# Side-chain preferences of a minibinder against 8-oxoguanine DNA glycosylase/AP lyase

The starting design is a helical minibinder of 73 residues that rests its first, third and fourth helices, with the adjoining loops, against the DNA repair enzyme 8-oxoguanine DNA glycosylase/AP lyase. All structures and binding outcomes described here are computed predictions, and none comes from an experiment.

Target sequence: MTEIKRLTSEYKKKRSQIRRRLKEFGDLYKRGKDEEIFSELCFCLFTPQSKAVWCDKAVKELRSSNLLFDGSSRAIASRLKGLVRFHNNKASYVVAARRVFRNGSGLDVRSKLDAGDILSSRDWLVENIKGLGYKEATHFLRNIGLGKGMAILDVHILRNLKRYRVIAKIPSSMSRKNYLKIEERMRDFSNRIRIPMEELDLLFWSDETGHVFK

Starting binder sequence: YNLSPGEREENEEEAREFAKFSKDELRARLRTLSPDSFAYLLVRRVLRVKESGRDSPAGYDEMLEEMYKEFYF

Here is the predicted structure of the unmutated complex.
């Protein structure tokens, strides 16, 4: 059995679970509170060099202690220490992001995004949000329901793209140009094997854990 | 992804903090730390360095490089 035949067989087994998980992402942009949307951005700010479970715990602790929306960089860093890697920088990124999105007493992430031009919105996020690269911005957009047709090119996804010969090697750094090039190659692969790109992402992750998750 | 100078210093400082503890103290710490935390991973890695007889600056540098590669991107 070829590698691709095995992959499509696994997709058929997991498709309903994958689609159910994607549906769970899909409403936050439309119906989420501003605080929930900003919390997802902070989750993604924490993901560099850190596991998702660490980042989830970190966001929950900062919210329960009322630090995420109003805490100082120092107070946030103290709470992040031990939870995620690079706690000082990540704390400063949260505070900087708050300033970008502050609108009166609230946070207005939604007004900075254009659902009709998500690729432009992704560029804007990377250019304006400290600590947010293309992988983190794409992850954020997916988590609030705007991720269709985009790729979250983390190390696990890149390893799979190499395994299936979509890319020859994993680049040592990820410029905008390299990100878009690899994303387009993944899109072409997705079309050839008839698995939508956002479902292929979750399928690759399910191979690692046996579960479809965040 | 490349670490900034501040991130490299932070990694080194955190590893040095735990490297001061004995194996038994590190084992006790693992029993109290959440498995869902960076500190749990770091303490487990420092403990492995001590158990392997690599309790030296070079051993901890190698540990940090391995952790960087593990979480690259």
């Amino acid at each position: 059995m070829t590698e691709i035949k095995r992959l499509t067989s696994e997709y058929k087994k997991k498709r309903s679970q994958i689609r159910r998980r994607l549906k769970e992402f899909g409403d936050l942009y439309k119906r989420g509170k501003d605080e929930e949307i900003f919390s997802e951005l902070c989750f993604c700010l924490f993901t560099p060099q850190s596991k998702a479970v660490w980042c989830d715990k970190a966001v929950k602790e900062l919210r329960s202690s009322n630090l995420l929306f109003d805490g100082s960089s120092r107070a946030i860093a103290s709470r992040l220490k031990g939870l995620v890697r690079f706690h000082n920088n990540k704390a400063s990124y949260v505070v900087a992001a708050r300033r970008v999105f502050r609108n009166g007493s609230g946070l207005d992430v939604r007004s900075k995004l254009d659902a009709g031009d998500i690729l432009s919105s992704r560029d804007w996020l990377v250019e304006n949000i400290k600590g947010l690269g293309y992988k983190e911005a794409t992850h954020f957009l997916r988590n609030i329901g705007l991720g269709k047709g985009m790729a979250i090119l983390d190390v696990h996804i890149l390893r799979n793209l190499k395994r299936y010969r979509v890319i020859a090697k994993i680049p040592s750094s990820m410029s905008r140009k390299n990100y878009l090039k690899i994303e387009e190659r993944m899109r072409d692969f997705s079309n050839r094997i008839r698995i939508p790109m956002e479902e292929l992402d979750l399928l690759f992750w399910s191979d690692e854990t046996g579960h479809v998750f965040k | 992804y490349n670490l900034s100078p501040g991130e490299r210093e932070e990694n080194e400082e955190e590893a040095r903090e735990f490297a001061k503890f004995s194996k038994d103290e590190l084992r006790a710490r693992l029993r109290t730390l959440s498995p869902d935390s960076f500190a749990y991973l770091l303490v487990r890695r420092v403990l492995r360095v001590k158990e392997s007889g690599r309790d030296s600056p070079a051993g901890y540098d190698e540990m940090l490089e391995e952790m960087y590669k593990e979480f690259y991107f």

Binder L3 and the helix 1 residues E7, E10, N11 and E14 face the target segment from R85 to N89. At the start of helix 3, binder F38 and A39 pair their backbone with that of the target's G82–L83 loop, beside target W54. The binder's C-terminal tail crosses target Q49 and reaches D154 and V155. Each candidate is built on the best design so far, called the parent sequence, and compared with it.

## Helix 1 and the approach to helix 3

The first candidate is L3A/E7I/S37Y/Y68L. In the parent sequence, L3 and E7 lie against target F86, and E7 also hydrogen-bonds to target N89. S37 touches target L83, while Y68 meets target Q49 through packing and a backbone hydrogen bond. The combination is expected to reduce affinity greatly and is set aside. No reliable bound arrangement emerges, so there are no new contacts to interpret. Losing the polar group at position 7 may contribute, but no replacement is isolated.

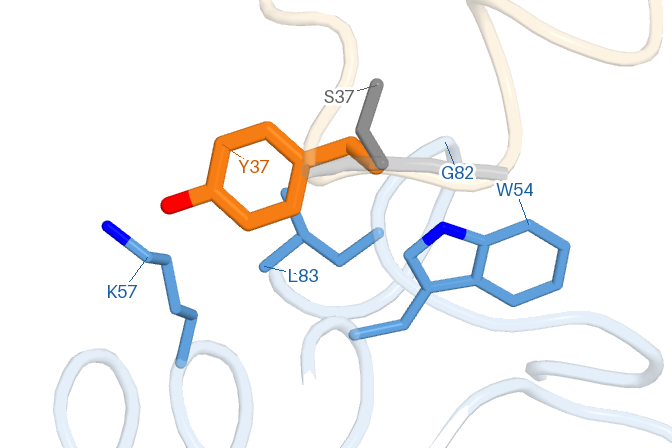
Binder replacement S37Y, with the old side chain in gray, the new one in orange, and target W54, K57, G82 and L83 in blue. Throughout, dashed lines are the polar contacts of just the one model drawn; some don't hold up in repeat predictions, and the text doesn't count them.

In S4T/N11A/F38A/F71D, the outgoing S4 grazes target N89 and N11 hydrogen-bonds to target R85. F38 lies against target W54, V84 and R85, and F71 covers target Q49 to K51 and W54. These replacements are expected to help greatly, and all four enter the parent sequence.

T4, A11 and D71 make only faint contact. A38 gives up target W54 but keeps the backbone bonds to G82 and L83 and the packing on V84 and R85. The binder shifts: its G6 backbone now bonds to target N89, E7 moves its hydrogen bond from target N89 to Y93, and E14 releases target H87. Smaller side chains may let the binder settle more comfortably, though the credit belongs to the set.

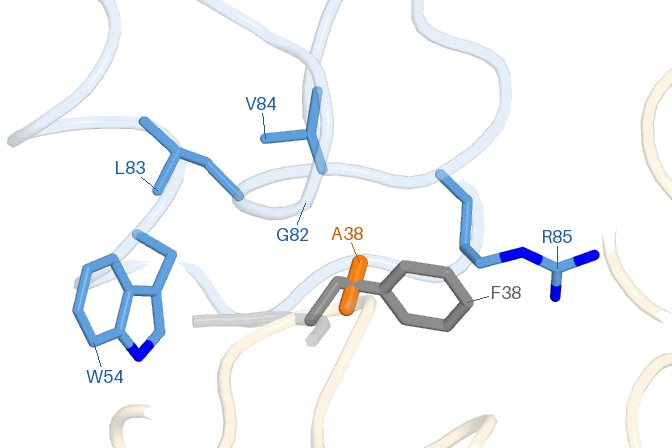
Binder replacement F38A beside target W54 and the stretch from G82 to R85.

D36E/M67F alters an aspartate that now rests on target K51 and a helix 4 methionine that brushes target Q49 and R85. The pair is expected to hurt badly and is not kept. E36 forms a salt bridge with target K51, while F67 lies on target R85 and bonds to Q49 through its backbone. These apparently favorable contacts do not explain the result, a reminder that a fuller interface need not be a better one.

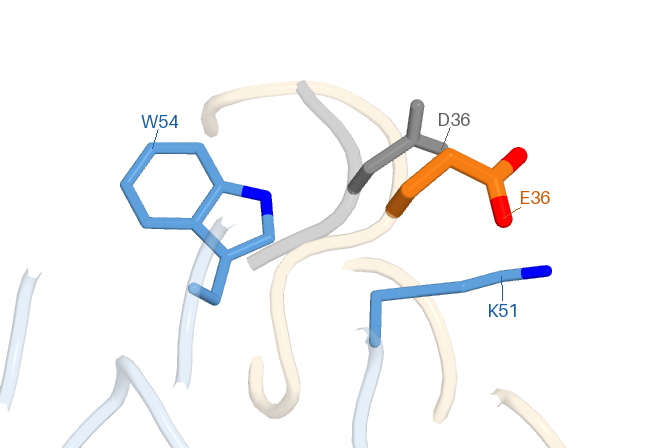
Binder replacement D36E with target K51 and W54.

The candidate L3S/A11D/E17S/A39V spans two patches. L3 touches target F86, A11 skims target R85 and F86, and E17 has no steady partner. A39 sits against target G82, backbone bonded to backbone. A large reduction in affinity is expected, and the parent sequence stands. The variant cannot be placed on the target with confidence. A branched valine might crowd the backbone pairing, although the other replacements could also be responsible.

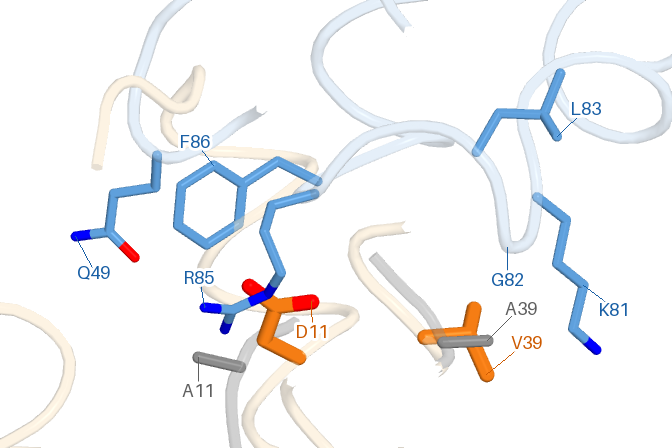
Binder replacements A39V and A11D, laid onto the earlier design's pose, near target G82, L83, R85 and F86.

S34P/S37T changes two serines in the loop before helix 3, both in contact with target W54. The pair is expected to enhance affinity and is carried forward. Both new residues stay on the tryptophan, and T37 also reaches target L83. Farther away, the binder's tail gains hydrogen bonds to target Q49 and V155. Proline restricts the backbone and threonine adds a methyl group while keeping a hydroxyl, so a firmer, better-filled loop is a plausible explanation for their joint effect.

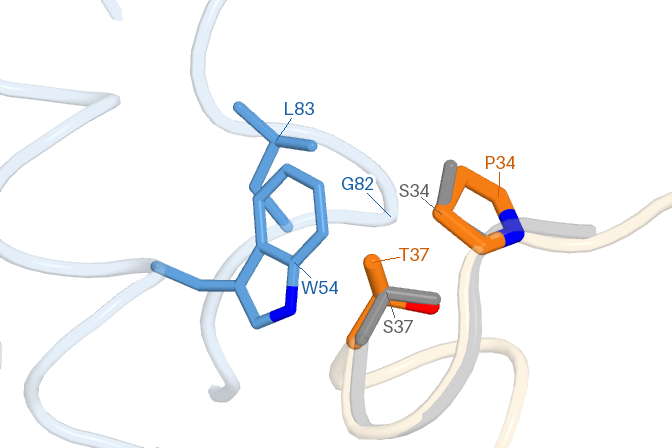
Binder replacements S37T and S34P with target W54, G82 and L83.

## The chain ends and their neighboring helices

L3P replaces the leucine that leans on target F86 from the N-terminal loop. This replacement alone is expected to help, and it joins the parent sequence. P3 has only a glancing contact with target F86, but binder Y1 now packs against that ring. Binder M67 and F73 gain contacts with target R85 and H156, respectively, while E70 loses a salt bridge to target R159. The proline probably acts by shaping the terminus, since its own contact diminishes.

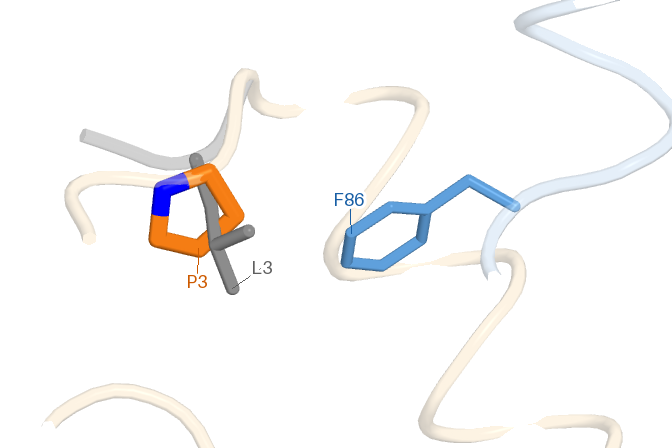
Binder replacement L3P next to target F86.

With M67 now lying on target R85 and bonding through its backbone to target Q49, M67L substitutes a branched side chain of similar size. Expected affinity is essentially unchanged, so methionine stays. L67 only brushes those two residues, which suggests that close contact here contributes little.

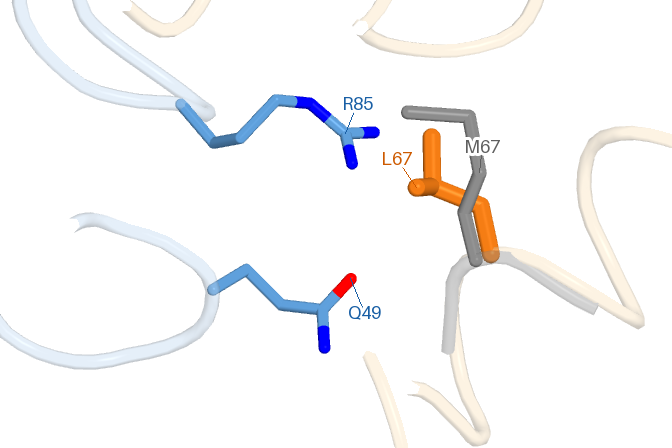
Binder replacement M67L with target Q49 and R85.

In E10H/P35F/A39L/D71Y, the original E10 hydrogen-bonds to the backbone of target H87, N88 and N89 and to the asparagine side chains. The backbones of P35 and A39 bond to target W54 and G82, respectively, and D71 touches target V155. This candidate is expected to hurt severely and is dropped.

F35, L39 and Y71 preserve their predecessors' contacts, whereas H10 scarcely reaches target H87 and N88. The bonds from binder G6 to target N89 and from binder E7 to target Y93 also disappear. Position 10 is the likeliest cause, though not an isolated one: a carboxylate can accept hydrogen bonds from neighboring amide groups in a way that histidine cannot readily copy.

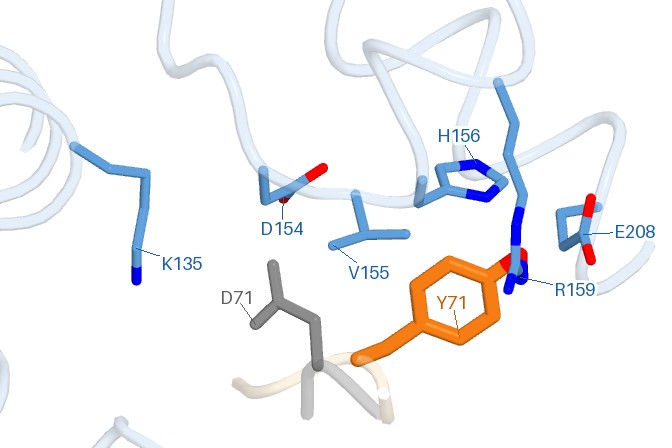
Binder replacement D71Y among target residues including D154, V155, H156 and R159.

E70D shortens a tail residue whose backbone bonds to target Q49. It is expected neither to help nor to hurt, and E70 remains. D70 keeps that bond and adds a salt bridge to target R159, while the binder loses packing on target R85 and H156. These changes may offset one another, or the salt bridge may be worth little in competition with water.

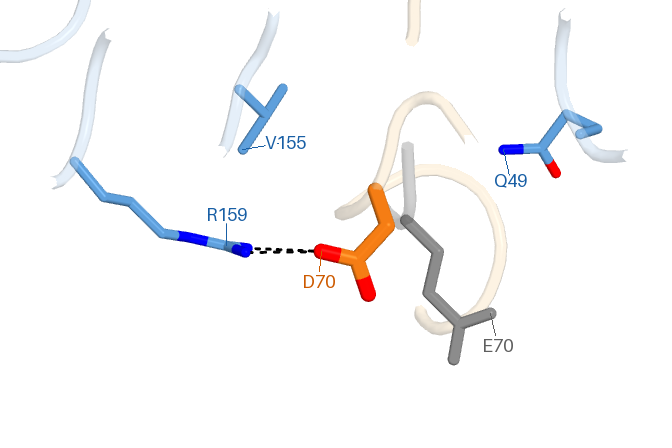
Binder replacement E70D with target Q49, V155 and R159.

E7Q/M67Y acts on helices 1 and 4. E7 lies against target F86 and N89 and hydrogen-bonds to Y93, while M67 contacts target Q49 and R85. The pair is expected to reduce affinity and is not adopted. Q7 bonds to target N89 instead of Y93, and binder G6 and E10 each lose a bond to that asparagine. Y67 gains hydrogen bonds to target R85. The neutral amide may disturb the network around target N89, but an aromatic residue at position 67 could also carry a cost.

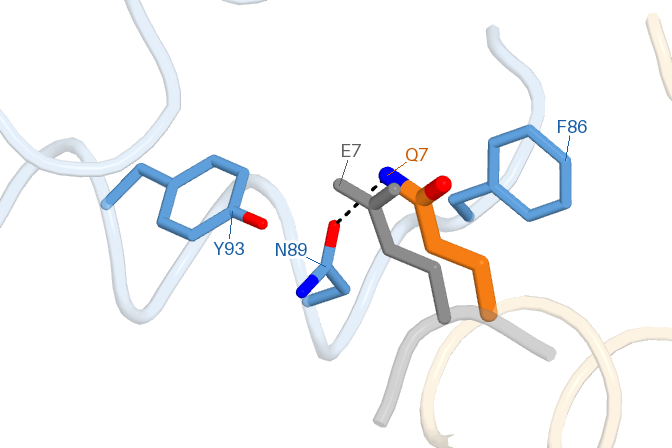
Binder replacement E7Q facing target F86, N89 and Y93.

The candidate Y1N/T37Y/A38Y/M67H involves both the N-terminus, where Y1 covers target P48, Q49 and F86, and helix 4, where M67 meets target Q49 and R85. Between them, T37 touches target W54 and L83, and A38 pairs with the backbone of target G82 and L83. Affinity is expected to fall steeply, so the parent sequence is retained.

N1 makes only a backbone bond to target Q49, and H67 engages target R85. Y38 reaches target W54 but loses the backbone bond to L83, while binder positions 34, 35 and 37 lose their hold on the tryptophan. The two tyrosines plausibly overfill this patch and displace the loop.

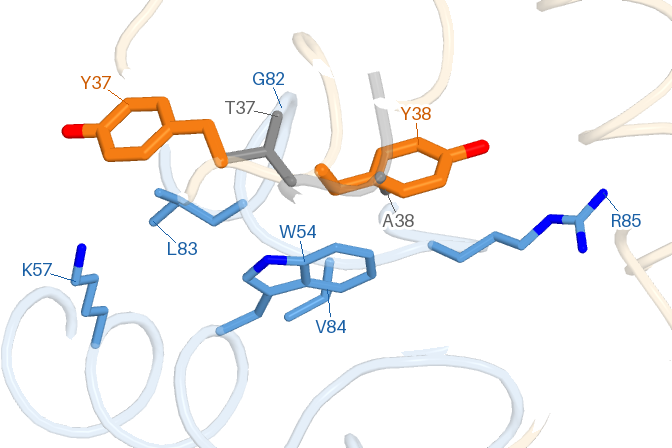
Binder replacements A38Y and T37Y against target W54, K57 and G82 to R85.

G6Q adds a side chain where the helix 1 backbone bonds to target N89. No appreciable change in affinity is expected, and glycine is kept. Q6 makes little contact, but binder T4 and E7 take up bonds to target N89. E7 releases target Y93, and E10 loses contacts with target F86 and H87. The network seems able to rearrange somewhat while both glutamates are present.

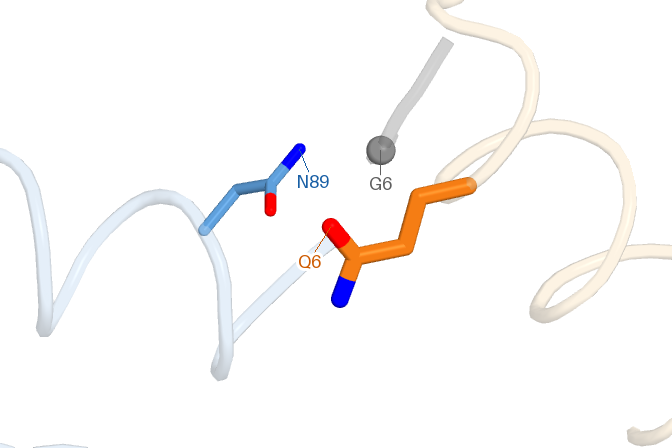
Binder replacement G6Q beside target N89.

## The tail, the central loop and the face of helix 1

F73D puts a charge in place of the terminal ring, which rests on target D154, H156 and W205. The expected effect is neutral, leaving F73 in the parent sequence. D73 lies only loosely near target K51, D154 and H156. Meanwhile, binder D71 gains a salt bridge to target R159, and binder Y68 engages target Q49 and R85. The tail apparently has alternative ways to sit.

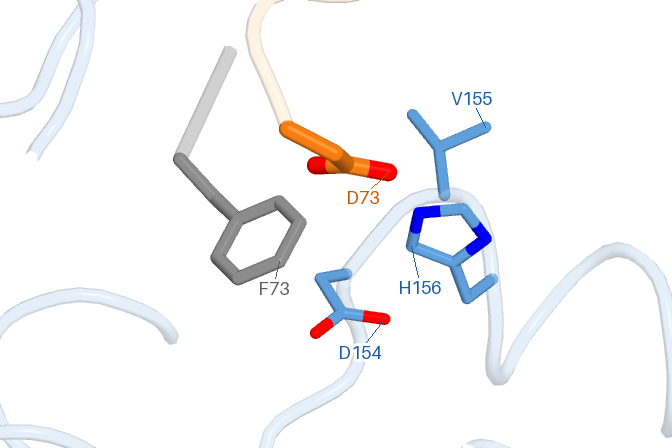
Binder replacement F73D, with the old binder laid onto the new pose, near target D154, V155 and H156.

Y72L replaces the neighboring tyrosine, which runs along target Q49, S50 and K51. Affinity is expected to stay about level, and the replacement is not taken up. L72 still covers target Q49 and S50, so a smaller hydrophobic group appears sufficient.

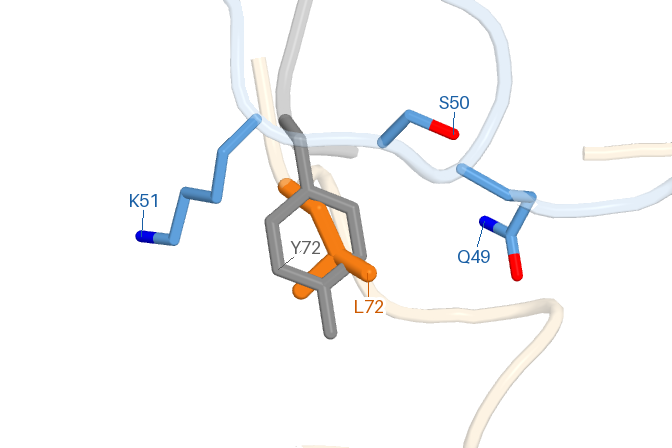
Binder replacement Y72L alongside target Q49, S50 and K51.

E7W/E10D/T37I/M67Q changes both glutamates facing the target's F86–Y93 region, the threonine on target W54 and L83, and the methionine on target R85. The set is expected to hurt greatly and is discarded. The prediction gives no dependable complex. Aspartate may be too short for the bonds that E10 makes, and tryptophan too large for position 7, but neither effect can be separated from the rest.

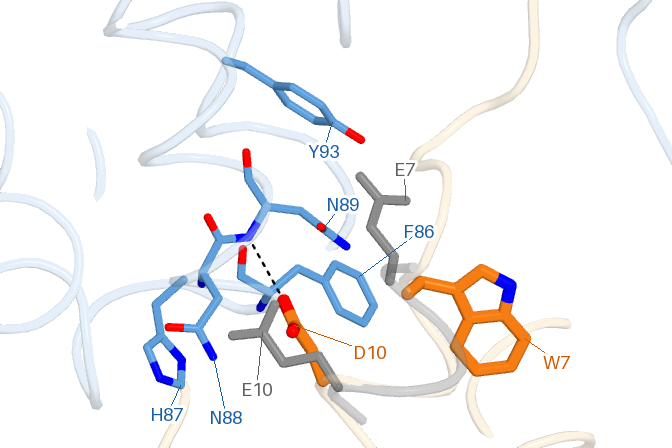
Binder replacements E10D and E7W with target F86, H87, N88, N89 and Y93.

E70L makes a tail position hydrophobic where the parent sequence bonds to target Q49 through its backbone. Predicted affinity holds roughly steady, and glutamate stays. L70 makes the same bond. Together with the aspartate variant, this suggests that the side chain at position 70 matters little.

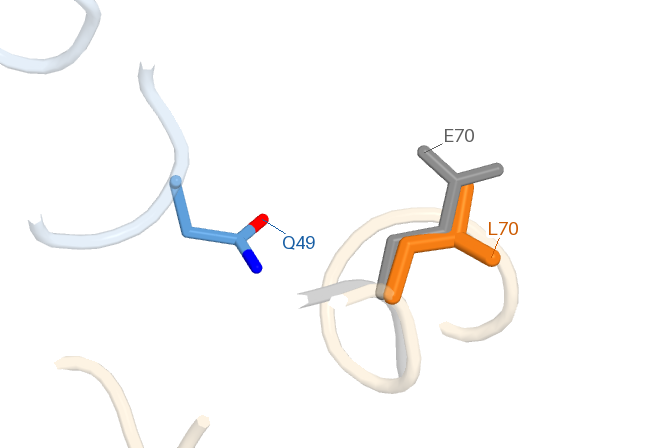
Binder replacement E70L near target Q49.

P35V removes a ring from the loop before helix 3, at a residue whose backbone bonds to target W54. It is expected to make no real difference, so proline remains. V35 preserves the bond, as is reasonable for an interaction that does not use the side chain.

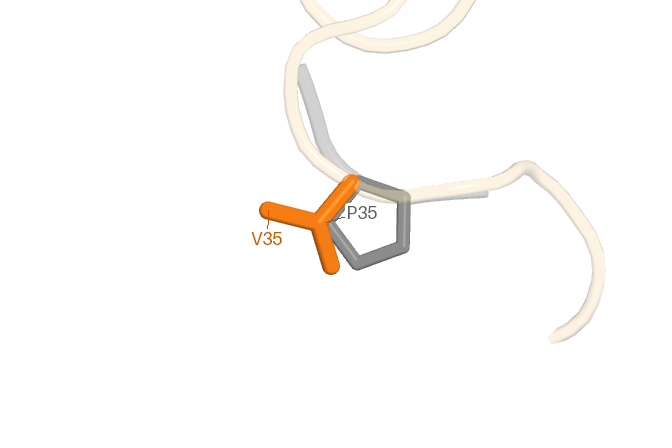
Binder replacement P35V, with no target residue close enough to be drawn.

E7V/T37V places valine at two polar positions. E7 contacts target F86, N89 and Y93, and T37 lies on target W54 and L83. The pair is expected to reduce affinity sharply and is rejected. No trustworthy binding mode is found. Valine is close to threonine in shape, so bulk at position 37 is an unlikely cause. The missing hydroxyl there, the missing carboxylate at position 7, or valine's poor fit to a helix could each matter.

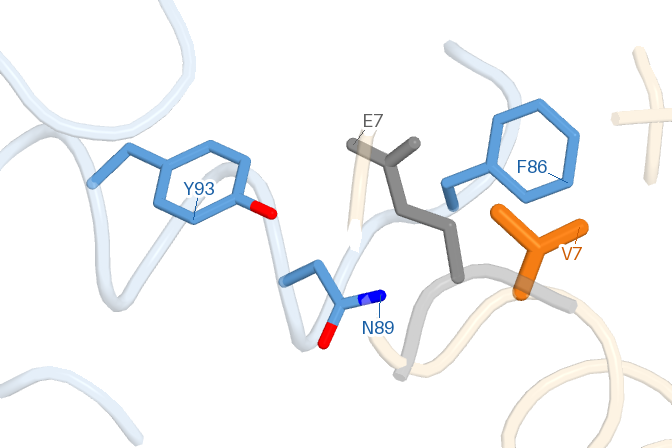
Binder replacement E7V opposite target F86, N89 and Y93.

## The interface as a whole

The best design overall carries L3P/S4T/N11A/S34P/S37T/F38A/F71D. Its interface is modelled with confidence, and it is expected to bind far better than the starting design.

Final binder sequence: YNPTPGEREEAEEEAREFAKFSKDELRARLRTLPPDTAAYLLVRRVLRVKESGRDSPAGYDEMLEEMYKEDYF

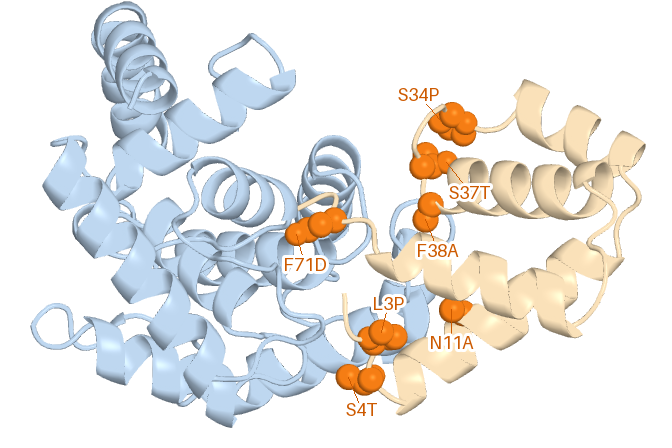
The whole final complex, with the target in pale blue, the binder in pale orange, and side chains that differ from the start as orange spheres.

The predictions favor a binder anchored at two patches. One is polar: a glutamate at binder position 10 bonds to target H87 through N89, supported by a glutamate at position 7 beside target F86 and Y93. Every candidate that replaces either is expected to lose affinity, although each also carries other replacements. The second patch pairs backbones at target G82 and L83. Here the favored combination is alanine at binder positions 38 and 39, with proline at 34 and threonine at 37 against target W54. Proline at binder position 3, which accompanies Y1 packing on target F86, is the only gain traced to a single replacement.

Binder positions 6, 35, 70, 72 and 73 tolerate the replacements examined, and position 67 accepts leucine, though aromatic residues there occur only in poorer candidates. The predictions argue against removing or shortening the glutamates at 7 and 10, adding bulk at 37 to 39, and assuming that an extra peripheral salt bridge will strengthen binding.